The target was a SUKH superfamily protein from Armatimonas rosea.

Target sequence: MRYYEFGHDGGGNPICFDANDNCKIVWLDHEESFRSVWVNDHITEFAACLAALQDAFDGFEAAVGDTDALWDEGFEPERYEQLTAAFARIDEKTLTQGFWPYILDDFRPR

Starting nanobody, numbered sequentially along its chain: QVQLVESGGGLVQAEGSLRLSCLVSGDVSSTAMMGWYRQAPGKQREFVARIMGGFNIKYADSVRGRFTISKDNSKKTLYLQMGSLQPEDTAVYYCRLRYGGSYWGQGTQVTVSS

The two are predicted to dock like this:
């Protein structure tokens, strides 16, 4: 068995260890025949990326005092720069390759 | 065009359970942030829960431990499993989607009797 599922994206797309690629973290795109998309090189980096994203959400909500702003806006430029800097410190590939750019672009300042 | 349609509301006795559904139409990413809000008569609409990517989940303090948000992308459906319902949970429940801005469903009524 190549892929060992340990989570999913809430939409039926598994998040797995790739046993054929040093147990890197991948997202399997259900809509493209479970095509593998790189997420992180290690589970600890995946956890760190999730934490960085959660911290950015919490910080945004605290600063604006309004959970509705998150639905309608991207982050402030400084907050977005802090988030991408955190991702770069974890692994700079996450800013340009695979899964994370898709998530991060959704919060780019408008 | 994106549309959201809620269902599953109804009348239930206190301490009961309901599961709400929100069917999403349109070409929307499976990782898009979605959530539930509710509005009781004469009150402002309030946050209930949100989910993004299956791993970023938040609940309002008033529902944490009683409600569970989840999504089934193969059915394009967001869920809210509501347990231990109390009369204070009576409200119209709205599905919300972040997709270049917010989209809202029409709402489904939940009424909890004592």
């Amino acid at each position: 068995m190549r892929y060992y599922e340990f989570g999913h994206d809430g939409g039926g797309n598994p998040i797995c260890f790739d046993a054929n690629d040093n147990c890197k973290i991948v997202w399997l795109d259900h809509e493209e025949s479970f095509r593998s998309v790189w997420v992180n090189d290690h589970i600890t980096e995946f956890a760190a990326c999730l934490a960085a994203l959660q911290d950015a959400f919490d910080g945004f909500e605290a600063a604006v005092g309004d959970t509705d702003a998150l639905w309608d806006e991207g982050f402030e430029p400084e907050r977005y720069e802090q988030l991408t800097a955190a991702f770069a410190r974890i692994d700079e590939k996450t800013l340009t390759q695979g899964f994370w750019p898709y998530i991060l672009d959704d919060f780019r300042p408008r | 065009q994106v549309q959201l349609v809620e269902s599953g509301g109804g009348l239930v006795q206190a301490e009961g359970s309901l599961r709400l559904s929100c069917l999403v139409s349109g070409d929307v990413s499976s990782t898009a942030m979605m959530g539930w809000y509710r509005q009781a008569p004469g009150k402002q609409r309030e946050f209930v829960a949100r989910i993004m990517g299956g791993f970023n989940i938040k609940y309002a303090d008033s529902v944490r431990g009683r409600f569970t948000i989840s999504k089934d992308n193969s059915k394009k459906t967001l869920y809210l499993q509501m347990g231990s319902l109390q009369p204070e949970d009576t409200a119209v429940y709205y599905c919300r989607l972040r997709y270049g801005g917010s989209y809202w469903g029409q709402g489904t009524q939940v009424t909890v009797s004592s």

All structures and binding outcomes described here were computational predictions, and none was measured.

## Trial 1: Ser29Pro and Ser102Asp

With the starting design as the reference, Ser29Pro and Ser102Asp sent computed binding sharply down. Ser29 in CDR1 had made no lasting contact, but Ser102 in CDR3 had hydrogen-bonded to target Asp72. The variant could not be placed reliably on the target. Repulsion between the aspartates was a plausible cause, although proline could also have distorted CDR1.

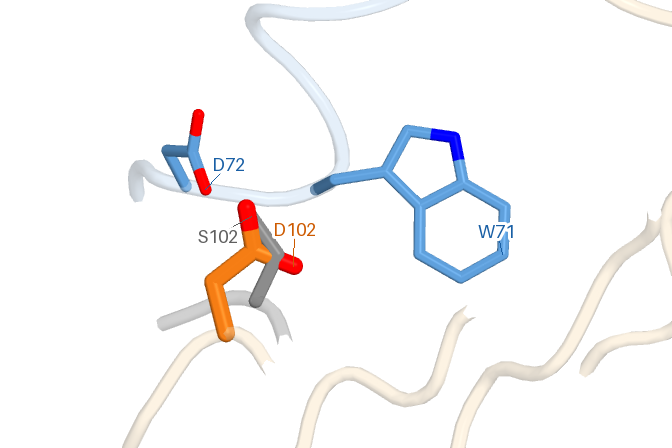
Ser102Asp near target Trp71 and Asp72, overlaid on the earlier pose, with the old side chain gray, the new one orange and target residues blue. Dashes in these pictures mark polar contacts in a single prediction; some don't hold up in repeat predictions, and the text doesn't count them.

## Trial 2: Ser29Asp, Gly54Pro and Leu97Asp

Ser29Asp, Gly54Pro and Leu97Asp produced a large predicted loss, leaving the binding geometry uncertain. Gly54 in CDR2 had formed a backbone hydrogen bond with target Asp9, which proline, rigid and lacking an amide hydrogen, may have disrupted. Ser29 and Leu97 had contributed little contact, but their replacements added negative charge against an acidic target.

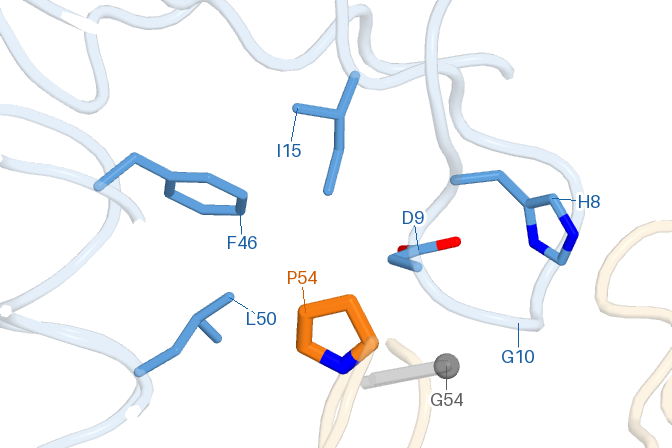
Gly54Pro overlaid on the earlier pose, near target His8, Asp9 and Gly10.

## Trial 3: Gly53Leu and Gly54Asn

Predicted affinity increased with Gly53Leu and Gly54Asn in CDR2. Gly53 had only brushed the target's His8 to Gly10 segment, whereas leucine packed against target Phe99 and Ile103. Asn54 traded the backbone bond to target Asp9 for hydrogen bonding and packing with target His8. The binder's neighboring Phe55 also gained contact with target Ile15 and Phe46. The pair probably filled underused space, and this variant became the reference.

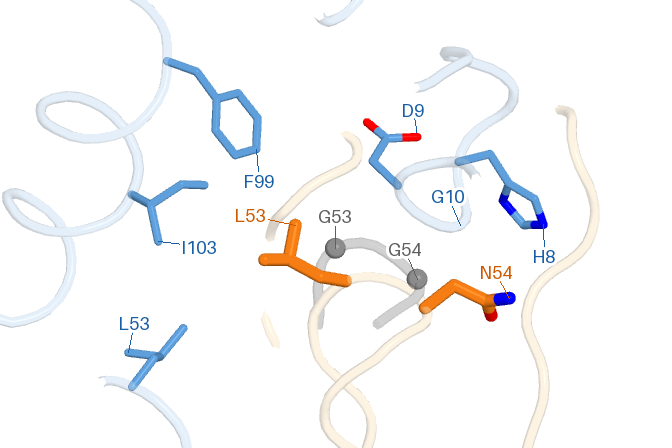
Gly53Leu and Gly54Asn with target His8, Asp9, Phe99 and Ile103.

## Trial 4: Met33Leu, Asn54Ala and Gly101Ser

Met33Leu, Asn54Ala and Gly101Ser left computed binding essentially unchanged. In CDR1, Leu33 retained methionine's packing on target Leu70 and Trp71 but no longer reached Phe57. Ala54 still lay against target His8 without the hydrogen bond, suggesting that this bond was dispensable here. Ser101, like the glycine before it, only grazed the target. The reference was kept.

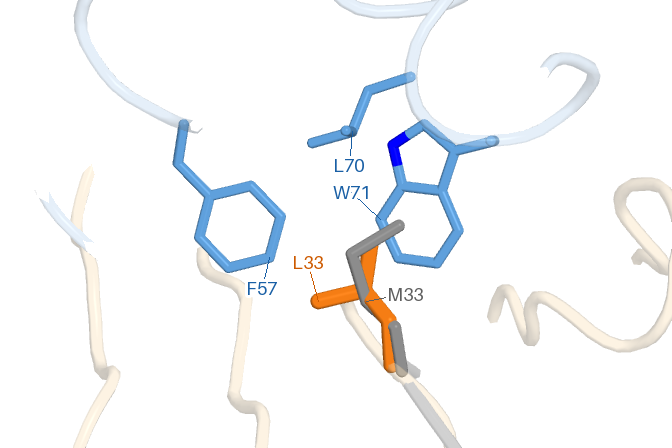
Met33Leu beside target Phe57, Leu70 and Trp71.

## Trial 5: Ser30Ile and Arg50Glu

The modelled interaction became much weaker with Ser30Ile and Arg50Glu. Isoleucine in CDR1 gave up the hydrogen bonds that Ser30 had made to target Asp9 and Asn13. In CDR2, Arg50 had packed against target Phe57 and Trp71, while glutamate scarcely reached Trp71. Reversing a charge near the target's acidic residues probably hurt, but the two mutations were not separated.

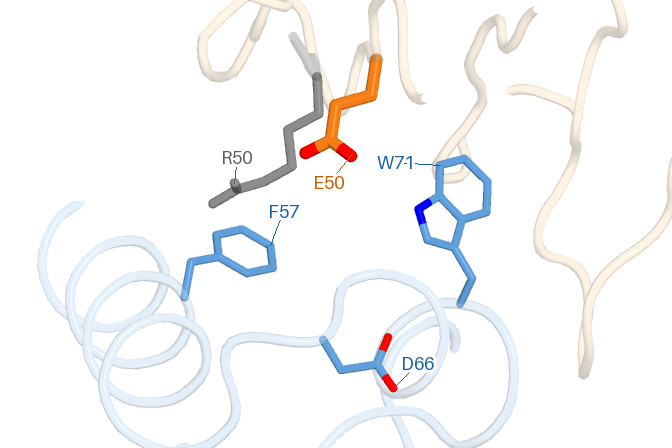
Arg50Glu near target Phe57, Asp66 and Trp71.

## Trial 6: Met33Ser and Asn54Leu

Met33Ser with Asn54Leu brought a steep drop in predicted affinity, and no dependable complex emerged. Serine was probably too small and polar to replace Met33 against target Phe57, Leu70 and Trp71. Leucine may also have fitted poorly where Asn54 had met target His8.

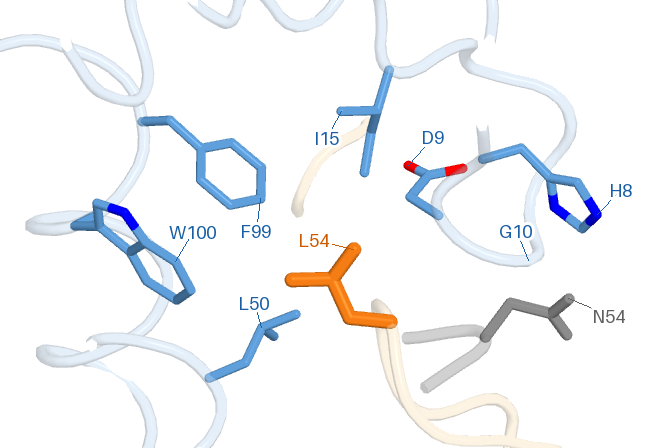
Asn54Leu near target His8, Asp9, Gly10 and Ile15.

## Trial 7: Gly35Asp, Asn54Ser and Phe55Leu

Computed binding fell far below the reference after Gly35Asp, Asn54Ser and Phe55Leu, with no convincing docked arrangement. Gly35 had sat at the edge of target Trp71, Asn54 had bonded to target His8, and Phe55 had packed among target Gly7, Ile15, Phe46 and Leu50. Since alanine had been tolerated at position 54, the added charge at 35 and the missing aromatic ring at 55 were the likelier causes.

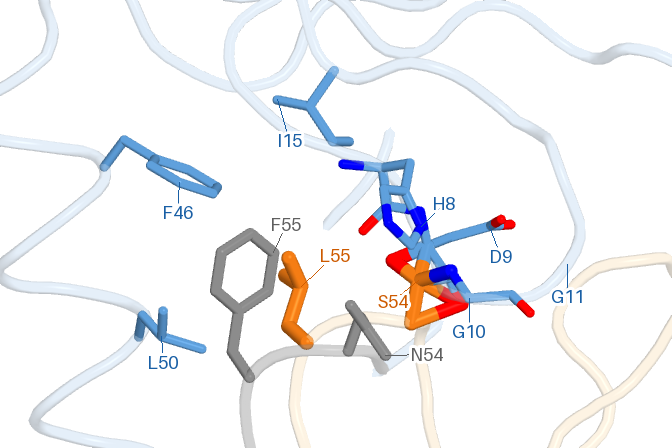
Phe55Leu and Asn54Ser near target His8, Ile15, Phe46 and Leu50.

## Trial 8: Gly35Leu

Gly35Leu alone caused a large predicted loss. The glycine, at the end of CDR1, had made only slight contact with target Trp71, yet the leucine variant had no reliable binding mode. Glycine may have left room needed by the indole ring or by neighboring binder side chains. Such crowding would also fit the result with aspartate at this position.

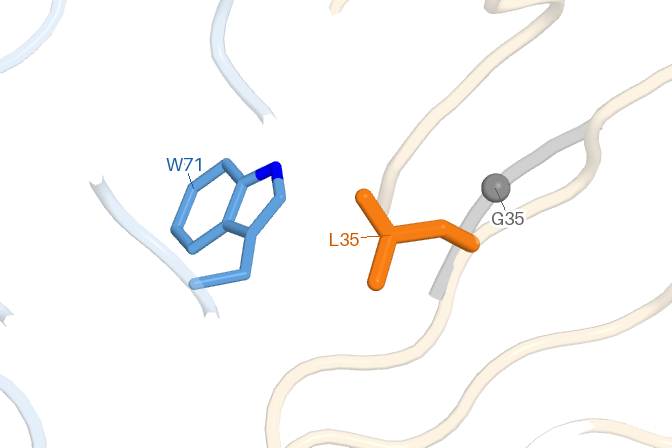
Gly35Leu beside target Trp71.

## Trial 9: Leu53Gly, Leu97Tyr and Gly101Phe

Leu53Gly, Leu97Tyr and Gly101Phe weakened the modelled interaction. Returning binder position 53 to glycine removed its packing on target Phe99 and Ile103. In CDR3, Tyr97 remained as peripheral to target Trp71 as leucine had been, while Phe101 came to rest on target Asp72. An aromatic ring against a carboxylate was probably poor compensation for the lost hydrophobic contact.

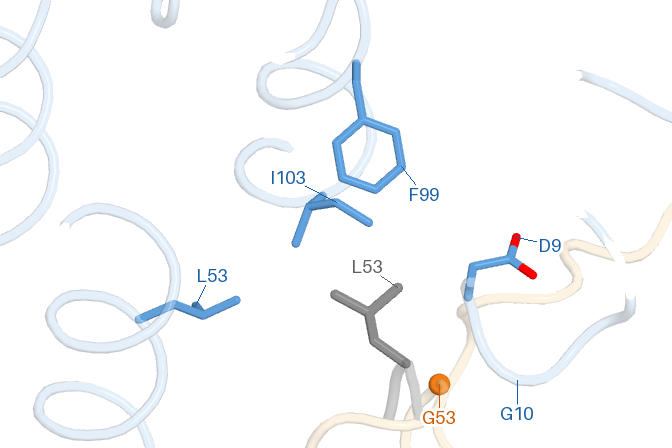
Leu53Gly with target Asp9, Gly10, Phe99 and Ile103.

## Trial 10: Gly35Lys, Lys58Arg and Ser102Gly

Predicted affinity decreased sharply with Gly35Lys, Lys58Arg and Ser102Gly, and the variant's position on the target was unresolved. In principle, arginine could have kept the salt bridge from Lys58 in CDR2 to target Glu61, and glycine could have kept the backbone bond from Ser102 to target Asp72. Suspicion therefore fell mainly on Lys35, another side chain introduced close to target Trp71.

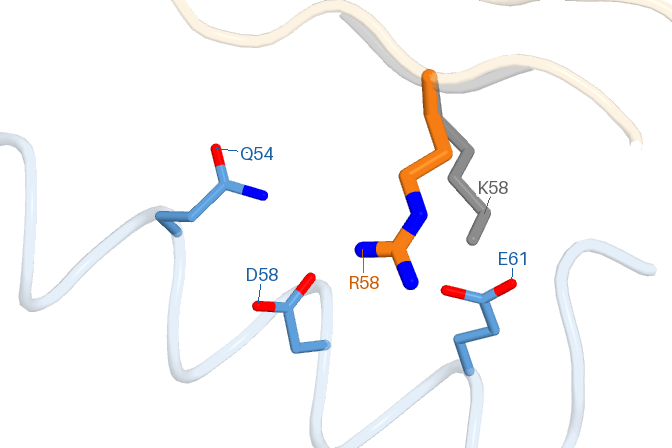
Lys58Arg overlaid on the earlier pose, near target Gln54, Asp58 and Glu61.

## Trial 11: Asn56Arg and Lys58Leu

With Asn56Arg and Lys58Leu in CDR2, computed binding went down. Arg56 replaced a hydrogen bond to target Gln54 with packing on target Phe57 and salt bridges to target Asp58 and Glu61. Leu58 lost the lysine's bridge to Glu61. The contacts did not readily explain the decline, though exposed salt bridges often yield little because their charges are already well solvated.

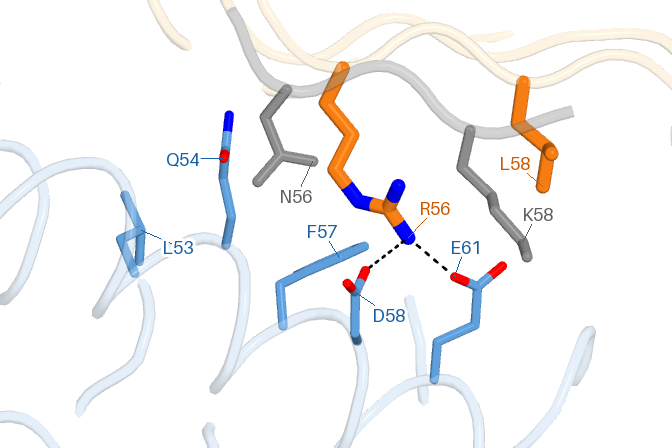
Asn56Arg and Lys58Leu with target Gln54, Phe57, Asp58 and Glu61.

## Trial 12: Asn56Phe

Asn56Phe by itself gave a predicted gain. The hydrogen bond to target Gln54 disappeared, and the ring instead packed against Leu50, Leu53, Gln54 and Phe57 along a target helix. Covering this largely nonpolar face was apparently worth more than the polar bond. The variant became the new reference.

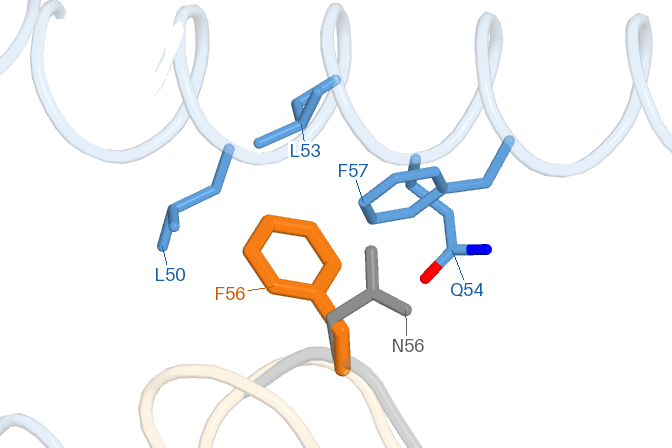
Asn56Phe against target Leu50, Leu53, Gln54 and Phe57.

## Trial 13: Arg50Asn

Arg50Asn lowered predicted affinity. In this reference, Arg50 had both packed on target Trp71 and formed a salt bridge with target Glu61, and asparagine retained only the packing. The binder's Arg98 and Ser102 also lost hydrogen bonds to target Glu73 and Asp72, respectively, although other bonds formed. Together with the glutamate variant, this suggested a preference for a long, positive side chain at position 50.

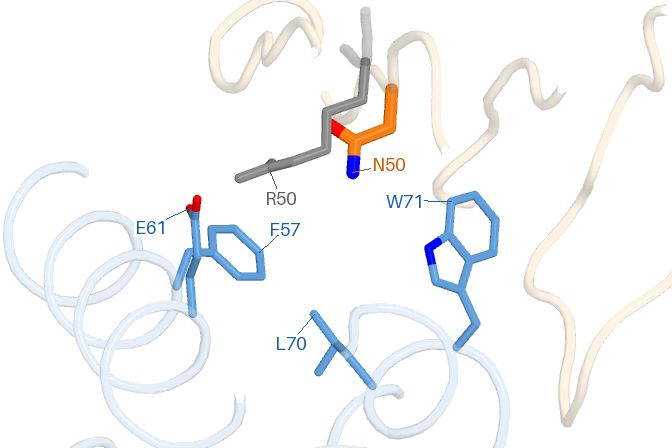
Arg50Asn near target Phe57, Glu61, Leu70 and Trp71.

## Trial 14: Ser29Tyr, Ser30Phe and Thr31Gly

The modelled interaction grew stronger with Ser29Tyr, Ser30Phe and Thr31Gly in CDR1. Where Ser29 had been unengaged, tyrosine packed against target Asp9 and hydrogen-bonded to it. Phe30 lost the serine's bonds to target Asp9 and Asn13, and Gly31 lost the threonine's packing on target Ile103, leaving both only lightly in touch. The binder's Met33 regained contact with target Phe57. Tyr29 was a plausible source of the gain but was not tested alone, and all three mutations entered the reference.

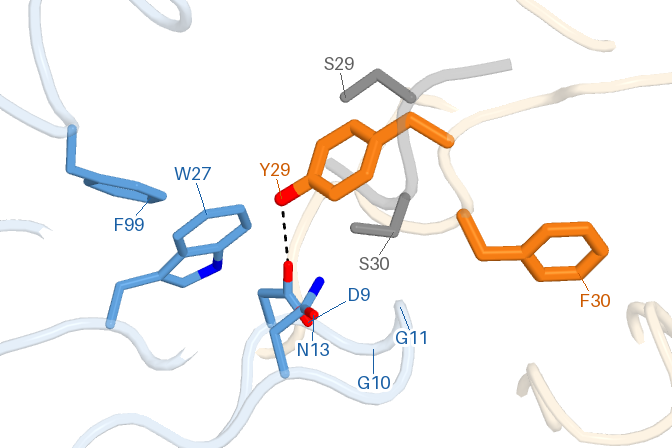
Ser30Phe and Ser29Tyr near target Asp9, Gly11, Asn13 and Trp27.

## Trial 15: Phe55Ile and Arg98Phe

A large predicted loss followed Phe55Ile and Arg98Phe. Ile55 only skimmed target Leu50, giving up the ring's packing there and on target Ile15 and Phe46. In CDR3, Arg98 had formed a salt bridge with target Asp106 and hydrogen bonds to the target backbone at Leu70, Glu73 and Asp106. Phe98 packed on target Trp71, Asp106 and Arg110 but supplied none of those polar interactions. Either mutation could have accounted for the result.

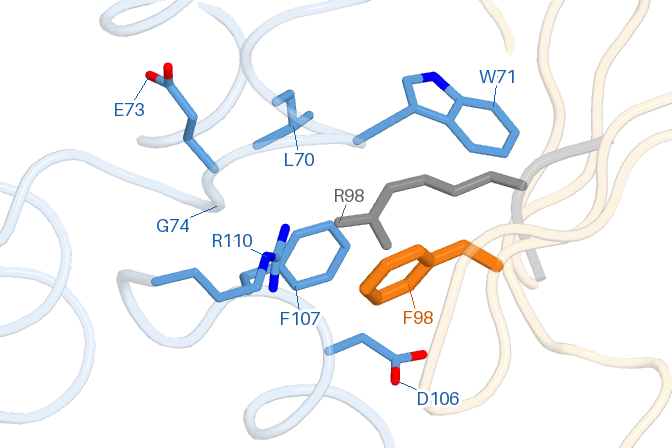
Arg98Phe among target Leu70, Trp71, Glu73, Asp106 and Arg110.

## Trial 16: Arg98Val

Computed binding dropped steeply with Arg98Val alone. Valine still touched target Trp71 and Asp106, but the salt bridge, the backbone hydrogen bonds and the packing on target Phe107 were gone. As with phenylalanine, nonpolar contact apparently could not substitute for a guanidinium group surrounded by oxygen atoms.

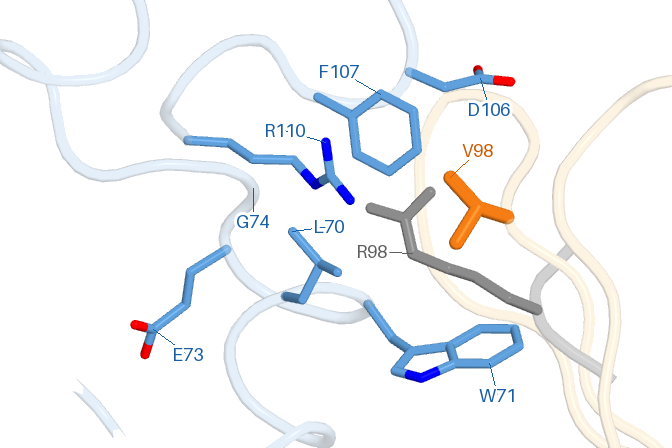
Arg98Val among target Leu70, Trp71, Glu73, Asp106 and Phe107.

## Trial 17: Tyr29Asn and Arg96Leu

Tyr29Asn and Arg96Leu made the modelled interaction far weaker, and no trustworthy complex was obtained. Tyr29 had engaged target Asp9, while Arg96 in CDR3 had bridged target Asp68 and Asp72 and packed on Trp71. Because earlier designs had docked with serine at position 29, losing the arginine was the likelier cause.

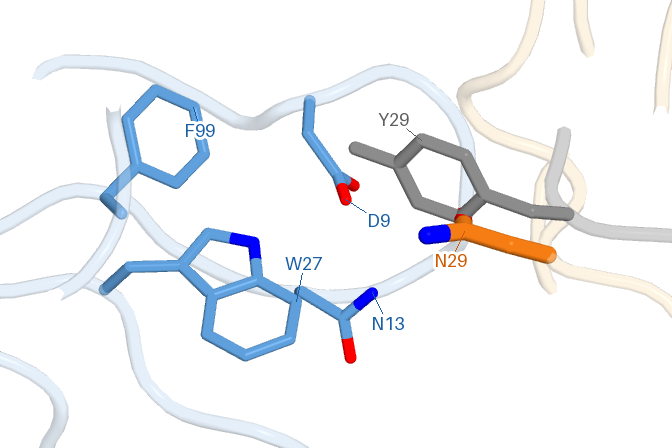
Tyr29Asn near target Asp9, Asn13, Trp27 and Phe99.

## The final design

The best design came from trial 14, with predicted affinity far above that of the start and a confidently modelled interface. It carried Ser29Tyr, Ser30Phe, Thr31Gly, Gly53Leu, Gly54Asn and Asn56Phe.

Final sequence: QVQLVESGGGLVQAEGSLRLSCLVSGDVYFGAMMGWYRQAPGKQREFVARIMLNFFIKYADSVRGRFTISKDNSKKTLYLQMGSLQPEDTAVYYCRLRYGGSYWGQGTQVTVSS

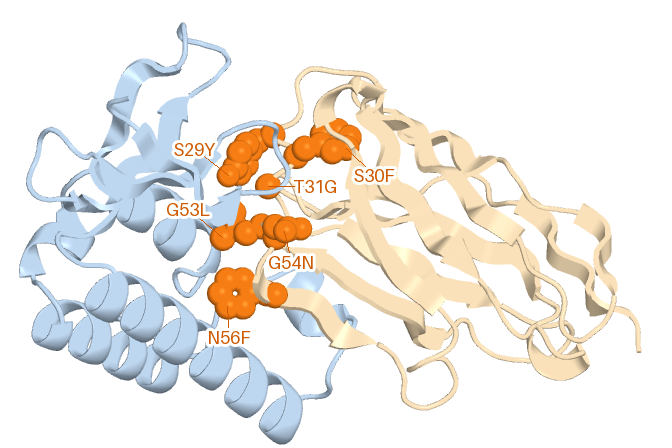
The final complex, with the target pale blue, the binder pale orange and side chains that differ from the start as orange spheres.

The predictions favored hydrophobic CDR2 side chains against the target's nonpolar surface. Binder Leu53 covered target Phe99 and Ile103, Phe55 met target Ile15, Phe46 and Leu50, and Phe56 lay along the helix bearing target Phe57. Of these, only Phe56 was tested as a single mutation. Binder Met52 added packing on target Phe57 and Phe107. At the target's Asp9 loop, the favored combination included binder Tyr29, with asparagine or alanine tolerated at position 54.

Around target Trp71, the predictions favored packing from binder Met33 and framework Tyr37, together with long, positive side chains for the nearby acids. Binder Arg50 and Lys58 paired with target Glu61, Arg96 with target Asp68 and Asp72, and Arg98 with target Asp106. Single mutations supported the arginines at 50 and, most strongly, 98.

The predictions argued against replacing these arginines with neutral residues or adding bulk at Gly35. On less direct evidence from combined mutations, they also disfavored new acidic residues, prolines in the contacting loops, serine at position 33 and loss of the aromatic ring at position 55.